Researcher: The target is outer membrane protein assembly factor BamD, from unclassified Elusimicrobiota: MTKYFLIVLALYGGCYYLWPHFSLYKGLALTKSRSGARWVPPMEYYIGVVYYQKEDYPRAQEAFTQLLAASPTGYYVPRALIYLSDAADRTRDWDVAKAAAARYVEEFPDGKEIELMRKRLEMLKYHHP

The starting nanobody, numbered sequentially along its chain, is: QVQLVESGGGSVQAGGSLRLSCVASGDTFSILAMGWFRQAPGKEREGVAALYPNLRIIYYADSVKGRFTVSLDNAKNTVYLQMNSLKPEDTALYYCAAATVVRYLSLRPEDFDYWGQGTQVTVSA

Computed backbone of the complex, before any changes:
């Protein structure tokens, strides 16, 4: 019994090392290929959030860009704009950072993060005209 | 399929202005990005500007920023490139391009799927 338990733990440990090869990037490629499907916006959003939490801001920016390019409206749009603006700023893509913030300020004036996004847009325009 | 037809090219003196037009036809619903590219003799094709309507972003090459303006007329499926303060180095064959898949914002030719025939712009000193 103990021997088989250790074997099972070793197999799970092996799968854990192989798990990094289960690429979120493959998931992002799948959402790109199926951009019309109803499940695509939530999947793109959460892939972007995972990359953002891992501080992989270029990949987070890519995920939110895919979402917003194909989906002009939707439940995830205001949150994706906030994430995209921040991720793009951190990758020094200031044109994208400004555009995402400006769109949020224009489209969501009653949004929860409106004052944050107004301030971010102002600072971005001042430092990166 | 998407078809792109450029027009508006010609000759102009340095400091002058031109406006290029690109009319899209065919499966225009699938277009997520449109761009302007140029190729001078002996040089590689380079990005000039890209328009992403859903993102509300217009992305310009540094060499043309402040001088060139892109606009879109959705009713006519036409994108415009207004070129002001033209310089002799702006002389090139100008191409319209479209993309049906957007992964990131780009001025690279390889990220665009469909191309027009090009329109010549010549700027004399």
């Amino acid at each position: 019994m103990t021997k088989y338990f250790l074997i099972v733990l070793a197999l799970y440990g092996g799968c854990y090392y192989l798990w990094p090869h289960f690429s979120l990037y493959k998931g992002l490629a799948l959402t790109k290929s199926r951009s019309g499907a109803r499940w695509v916006p939530p999947m793109e959003y959460y892939i972007g959030v995972v990359y953002y939490q891992k501080e992989d801001y270029p990949r987070a920016q890519e995920a939110f860009t895919q979402l917003l390019a194909a989906s002009p409206t939707g439940y995830y749009v205001p949150r994706a704009l906030i994430y995209l603006s921040d991720a793009a700023d951190r990758t020094r893509d200031w044109d994208v950072a400004k555009a995402a913030a400006a769109r949020y300020v224009e489209e969501f004036p009653d949004g929860k993060e409106i004052e944050l996004m107004r301030k971010r847009l102002e600072m971005l325009k001042y430092h990166h005209p | 399929q998407v078809q792109l037809v450029e027009s508006g090219g010609g000759s102009v003196q340095a400091g002058g202005s031109l406006r290029l037009s690109c009319v899209a036809s065919g499966d225009t619903f699938s277009i997520l990005a449109m761009g302007w590219f140029r190729q001078a003799p002996g040089k590689e094709r380079e990005g000039v500007a890209a328009l992403y309507p859903n993102l509300r972003i217009i992305y310009y090459a540094d060499s043309v920023k402040g001088r060139f303006t892109v606009s879109l007329d959705n009713a006519k499926n036409t994108v415009y490139l207004q070129m002001n303060s033209l310089k002799p180095e702006d002389t090139a064959l100008y191409y319209c391009a479209a993309a049906t898949v957007v992964r990131y914002l780009s001025l690279r030719p390889e990220d665009f799927d469909y191309w027009g025939q090009g329109t010549q712009v010549t700027v004399s000193a």

Modeller: All structures and outcomes here are computed predictions, plausible but not confirmed by measurement.

Researcher: What do the binder mutations N54G and R56Y in CDR2 do with Y104R in CDR3?

Modeller: The variant scores below the starting design. It removes an amide and moves a positive charge between loops, but neither design has a reliable placement on BamD, so contacts cannot explain the loss.

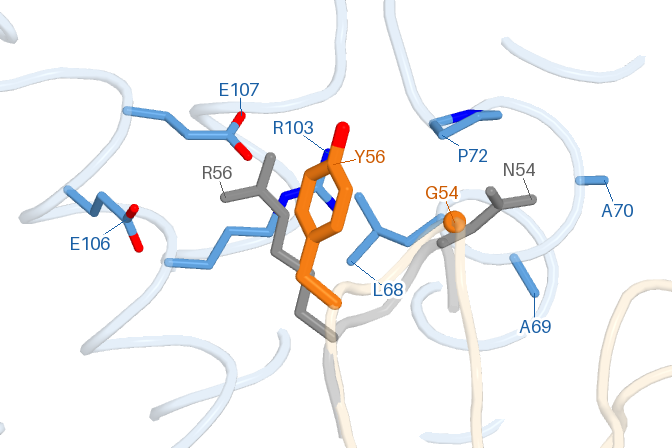
N54G and R56Y near target A69, P72, R103 and E107, with old side chains gray, new ones orange and target residues blue. These views use one predicted model apiece and draw its polar contacts as dashes; the description keeps to bonds found in a majority of the models.

Researcher: And N54L with V102A?

Modeller: That is a predicted loss. Binder position 54 gives up its polar group and CDR3 loses some hydrophobic surface, with the docking still uncertain.

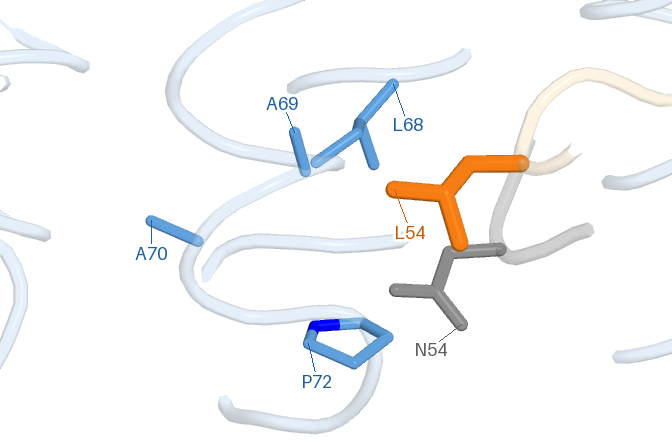
N54L beside target L68, A69, A70 and P72.

Researcher: What about L55V and I57L in CDR2?

Modeller: They rank lower than the start. Both preserve hydrophobic character while changing the branching, and no dependable interface emerges.

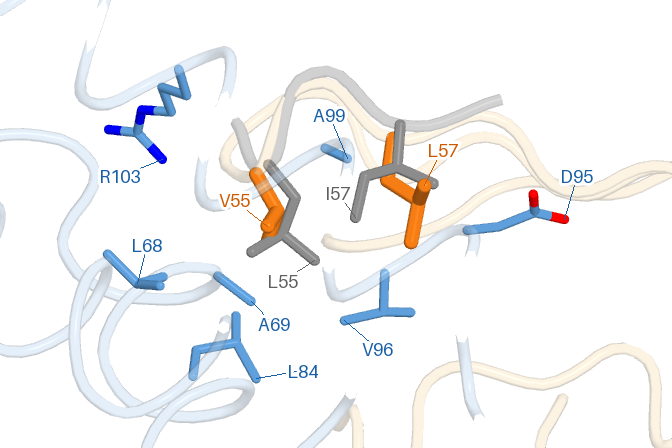
L55V and I57L with target L68, A69, V96 and A99.

Researcher: Suppose L55V comes with R103A in the binder's CDR3?

Modeller: This pair also scores below the start. Two side chains shrink and a positive charge disappears, but their effects cannot be separated.

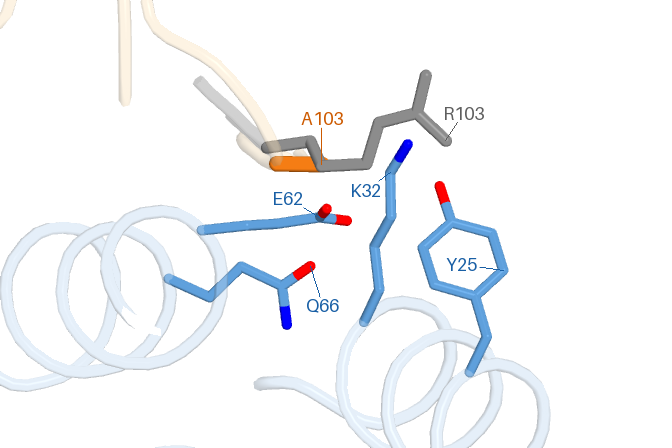
Binder R103A near target Y25, K32, E62 and Q66.

Researcher: How do R56Q and Y104L fare?

Modeller: They are expected to reduce affinity. A charge becomes a neutral amide and an aromatic ring becomes aliphatic, with no trustworthy contacts to show which matters.

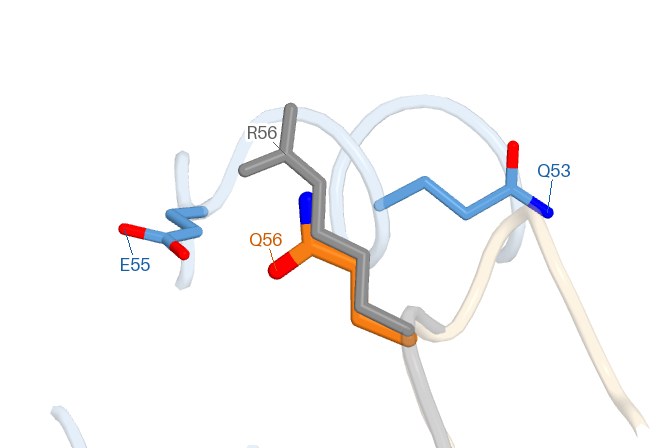
R56Q near target Q53 and E55, with the old binder overlaid on the new pose.

Researcher: What does L32I in CDR1 do alone?

Modeller: It ranks lower. The side chain keeps its size but branches closer to the backbone, and the uncertain placement leaves the cause open.

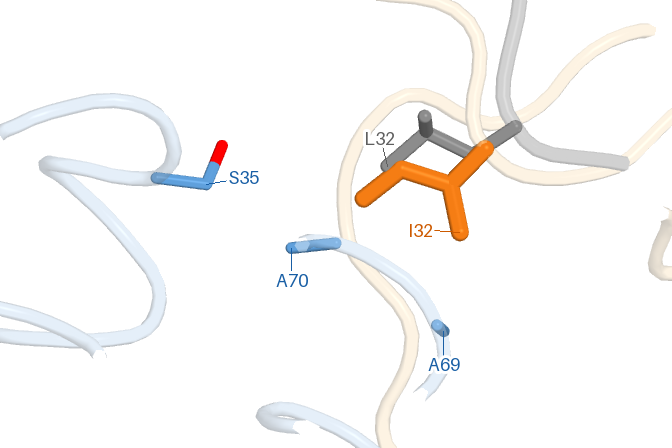
L32I beside target S35, A69 and A70.

Researcher: And L32A together with L55V?

Modeller: Another predicted loss, so the start remains the best design so far. Trimming both leucines does not settle the nanobody on a site.

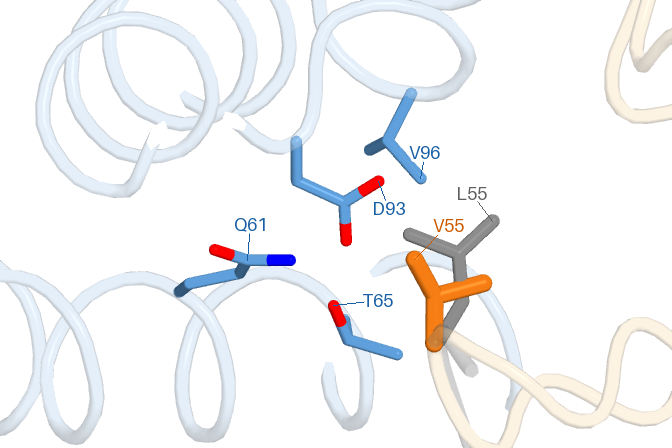
L55V near target Q61, T65, D93 and V96, with the old binder overlaid on the new pose.

Researcher: What happens with Y104K?

Modeller: It brings a large predicted gain and becomes the best design so far. The nanobody now has a credible placement, in which its K104 only grazes target T65. So light a contact hardly explains the gain, but a flexible, positive side chain may suit the nearby acidic target E62 better than tyrosine does. Arginine here came with two CDR2 mutations, so that earlier loss does not test charge alone.

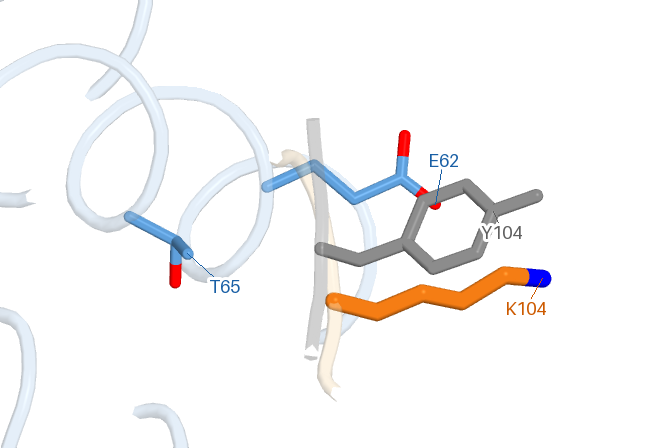
Y104K with target E62 and T65.

Researcher: With K104 carried forward, what does binder R103N do?

Modeller: It scores about level and is not kept. The arginine lies against target L28 and E62 and hydrogen bonds to Q66. Asparagine contacts E62 and Q66 and moves the hydrogen bond to E62, while the backbone hydrogen bond between binder V102 and target Q66 disappears. These changes may roughly cancel, suggesting that the binder needs no positive charge at 103.

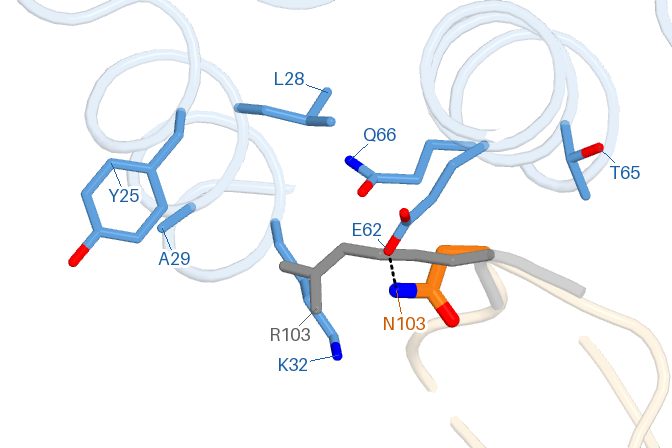
Binder R103N among target L28, K32, E62 and Q66.

Researcher: What about N54I, R56H and T100W together?

Modeller: They rank far lower, and the placement becomes unreliable. In the best design so far, binder N54 rests against target A69 and P72, hydrogen bonds to the A69 backbone, and uses its own backbone to hydrogen bond to target R103. Binder R56 forms salt bridges with target E106 and E107, despite lying against the like-charged target R103.

Isoleucine cannot make the side-chain hydrogen bond, and the shorter, mostly neutral histidine is a poor partner for glutamates. Tryptophan adds bulk where binder T100 has no lasting target contact. Any of the three could contribute.

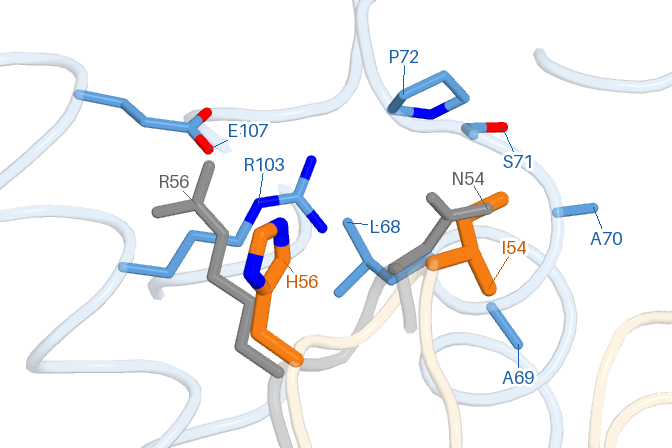
N54I and R56H near target A69, P72, R103 and E107, with the variant overlaid on the earlier design's pose.

Researcher: How does I57V with binder R103H compare?

Modeller: It is predicted to destabilize the complex greatly. Binder I57 sits against target V96 and A99, whereas the smaller valine only skims them and D95. Histidine at 103 meets target K32 in place of L28, E62 and Q66, and binder V102 loses its backbone bond to Q66. That bond also disappears with R103N at no net cost, so thinner packing at 57 or a poor fit of histidine seems a likelier cause.

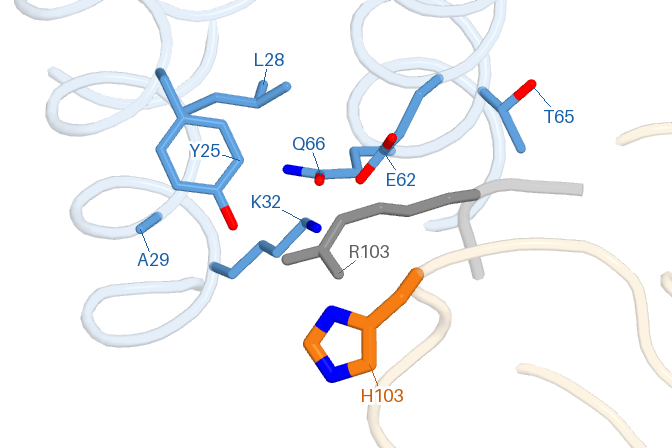
Binder R103H among target L28, K32, E62 and Q66.

Researcher: And L32A, I57L and R103N in one binder?

Modeller: This variant scores far above the best design so far, and all three mutations are carried forward. Binder A32 keeps the leucine's contact with target A69 but releases A70. Binder L57 holds target V96 and A99 and adds D95, while N103 contacts only target E62. Binder N54 also gains a contact with target S71.

A smaller residue at 32 and a reshaped one at 57 may let CDR2 seat more closely. No single mutation earns the credit, though: R103N alone is neutral, and the other two previously appear only in losing variants with L55V and without K104.

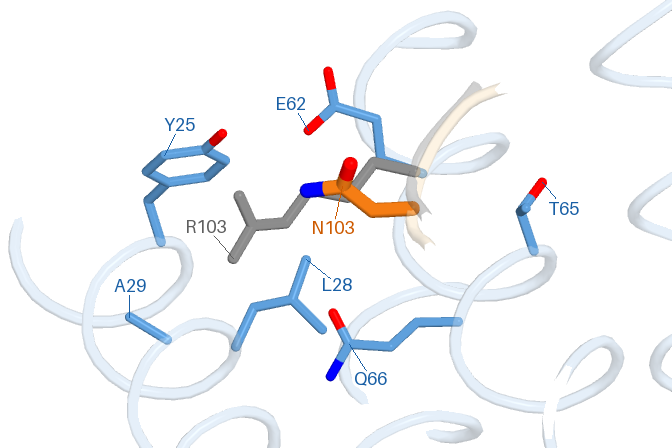
Binder R103N with target L28, E62, T65 and Q66.

Researcher: From there, what do L55G and N103E do?

Modeller: They cause a large predicted loss, leaving no well-defined binding position. Binder L55 covers target L68 and A69, and glycine removes that hydrophobic side chain while loosening the loop. Glutamate puts a negative charge where binder N103 touches target E62. Lost packing and charge repulsion are both plausible causes.

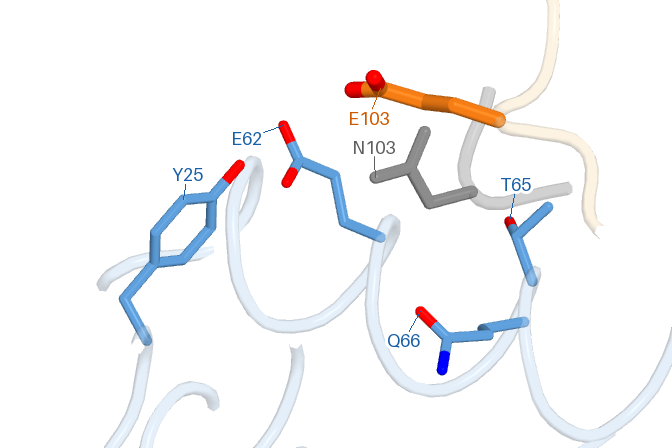
N103E near target E62, T65 and Q66, with the variant overlaid on the earlier design's pose.

Researcher: What about Y59S with N103S?

Modeller: The pair ranks higher and becomes the best design so far. Binder position 59, in CDR2, has no persistent target contact before or after. Serine at 103 trades packing against target E62 for glancing contacts with K32, Q61, E62, T65 and Q66, and binder R56 loses its packing against target E107. The contacts do not explain the gain, although a small polar residue may be easier to accommodate at 103.

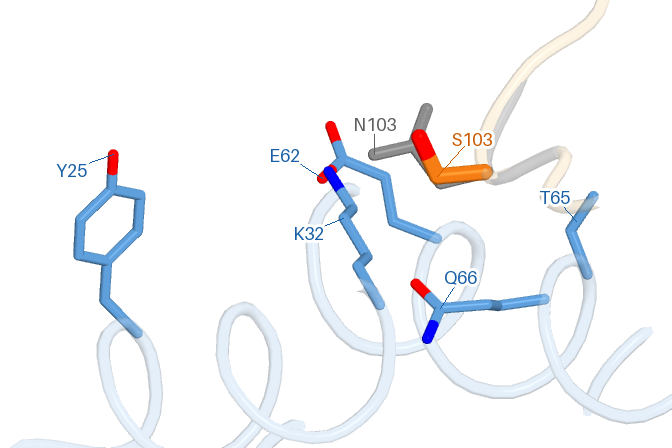
N103S among target K32, E62, T65 and Q66.

Researcher: How do L57F and L105V fare?

Modeller: They are expected to reduce affinity and are not kept. Both binder leucines press against target V96. Phenylalanine retains target D95 and A99 but loses V96, and the shorter valine in CDR3 scarcely reaches it. Poorer coverage of this hydrophobic residue probably contributes.

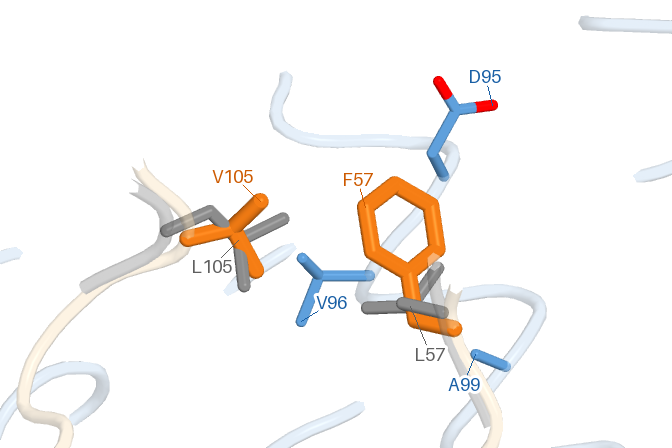
L57F and L105V with target D95, V96 and A99.

Researcher: And A32Y?

Modeller: It scores far below the best design so far. Binder A32 fits against target A69, whereas with tyrosine the nanobody has no convincing placement. Leucine is accommodated here in an earlier design, so the longer, rigid ring may exceed the available room.

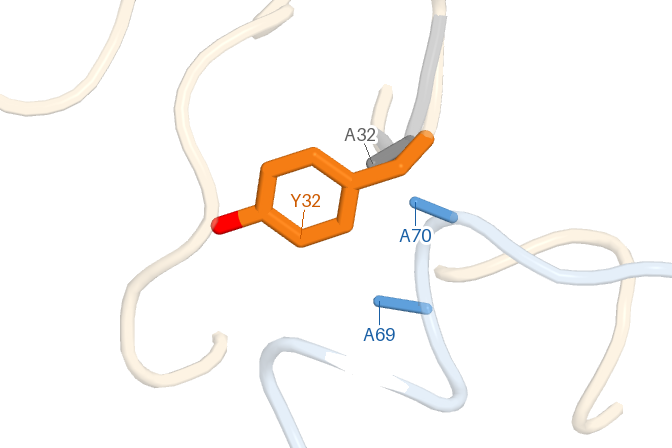
A32Y near target A69 and A70, with the variant overlaid on the earlier design's pose.

Researcher: Which design is best overall?

Modeller: The one carrying L32A, I57L, Y59S, R103S and Y104K, which ranks far higher than the start and has a confidently predicted interface: QVQLVESGGGSVQAGGSLRLSCVASGDTFSIAAMGWFRQAPGKEREGVAALYPNLRLISYADSVKGRFTVSLDNAKNTVYLQMNSLKPEDTALYYCAAATVVSKLSLRPEDFDYWGQGTQVTVSA

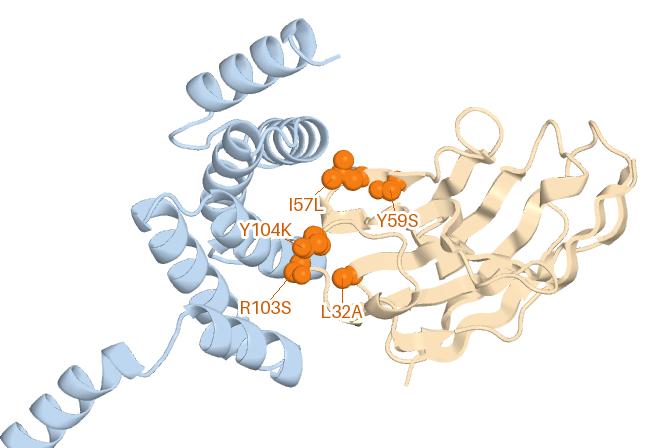
The whole final complex, with the target pale blue, the binder pale orange and side chains that differ from the start as orange spheres.

Researcher: What does this target want from a binder?

Modeller: The predictions favor aliphatic packing at two patches. Binder A32, L55 and V102 gather around target A69, with L55 also reaching L68. Binder L57 and L105 cover target V96, with L57 extending to D95 and A99.

They also favor positive side chains facing the glutamates: in the final model, binder K104 forms a salt bridge with target E62, and R56 with target E106 and E107. Binder N54 supplies an amide for the target A69 backbone, V102 makes a backbone hydrogen bond to target Q66, and V101 rests against target K32 and Q66. A small, neutral polar residue appears to suit binder position 103.

The clearest thing to avoid is a bulky aromatic at binder position 32. With less certainty, because the mutations come in combinations, the predictions disfavor replacing N54 or R56, shortening the hydrophobic side chains at 55, 57 or 105, a ring at 57, and an acid at 103 facing target E62.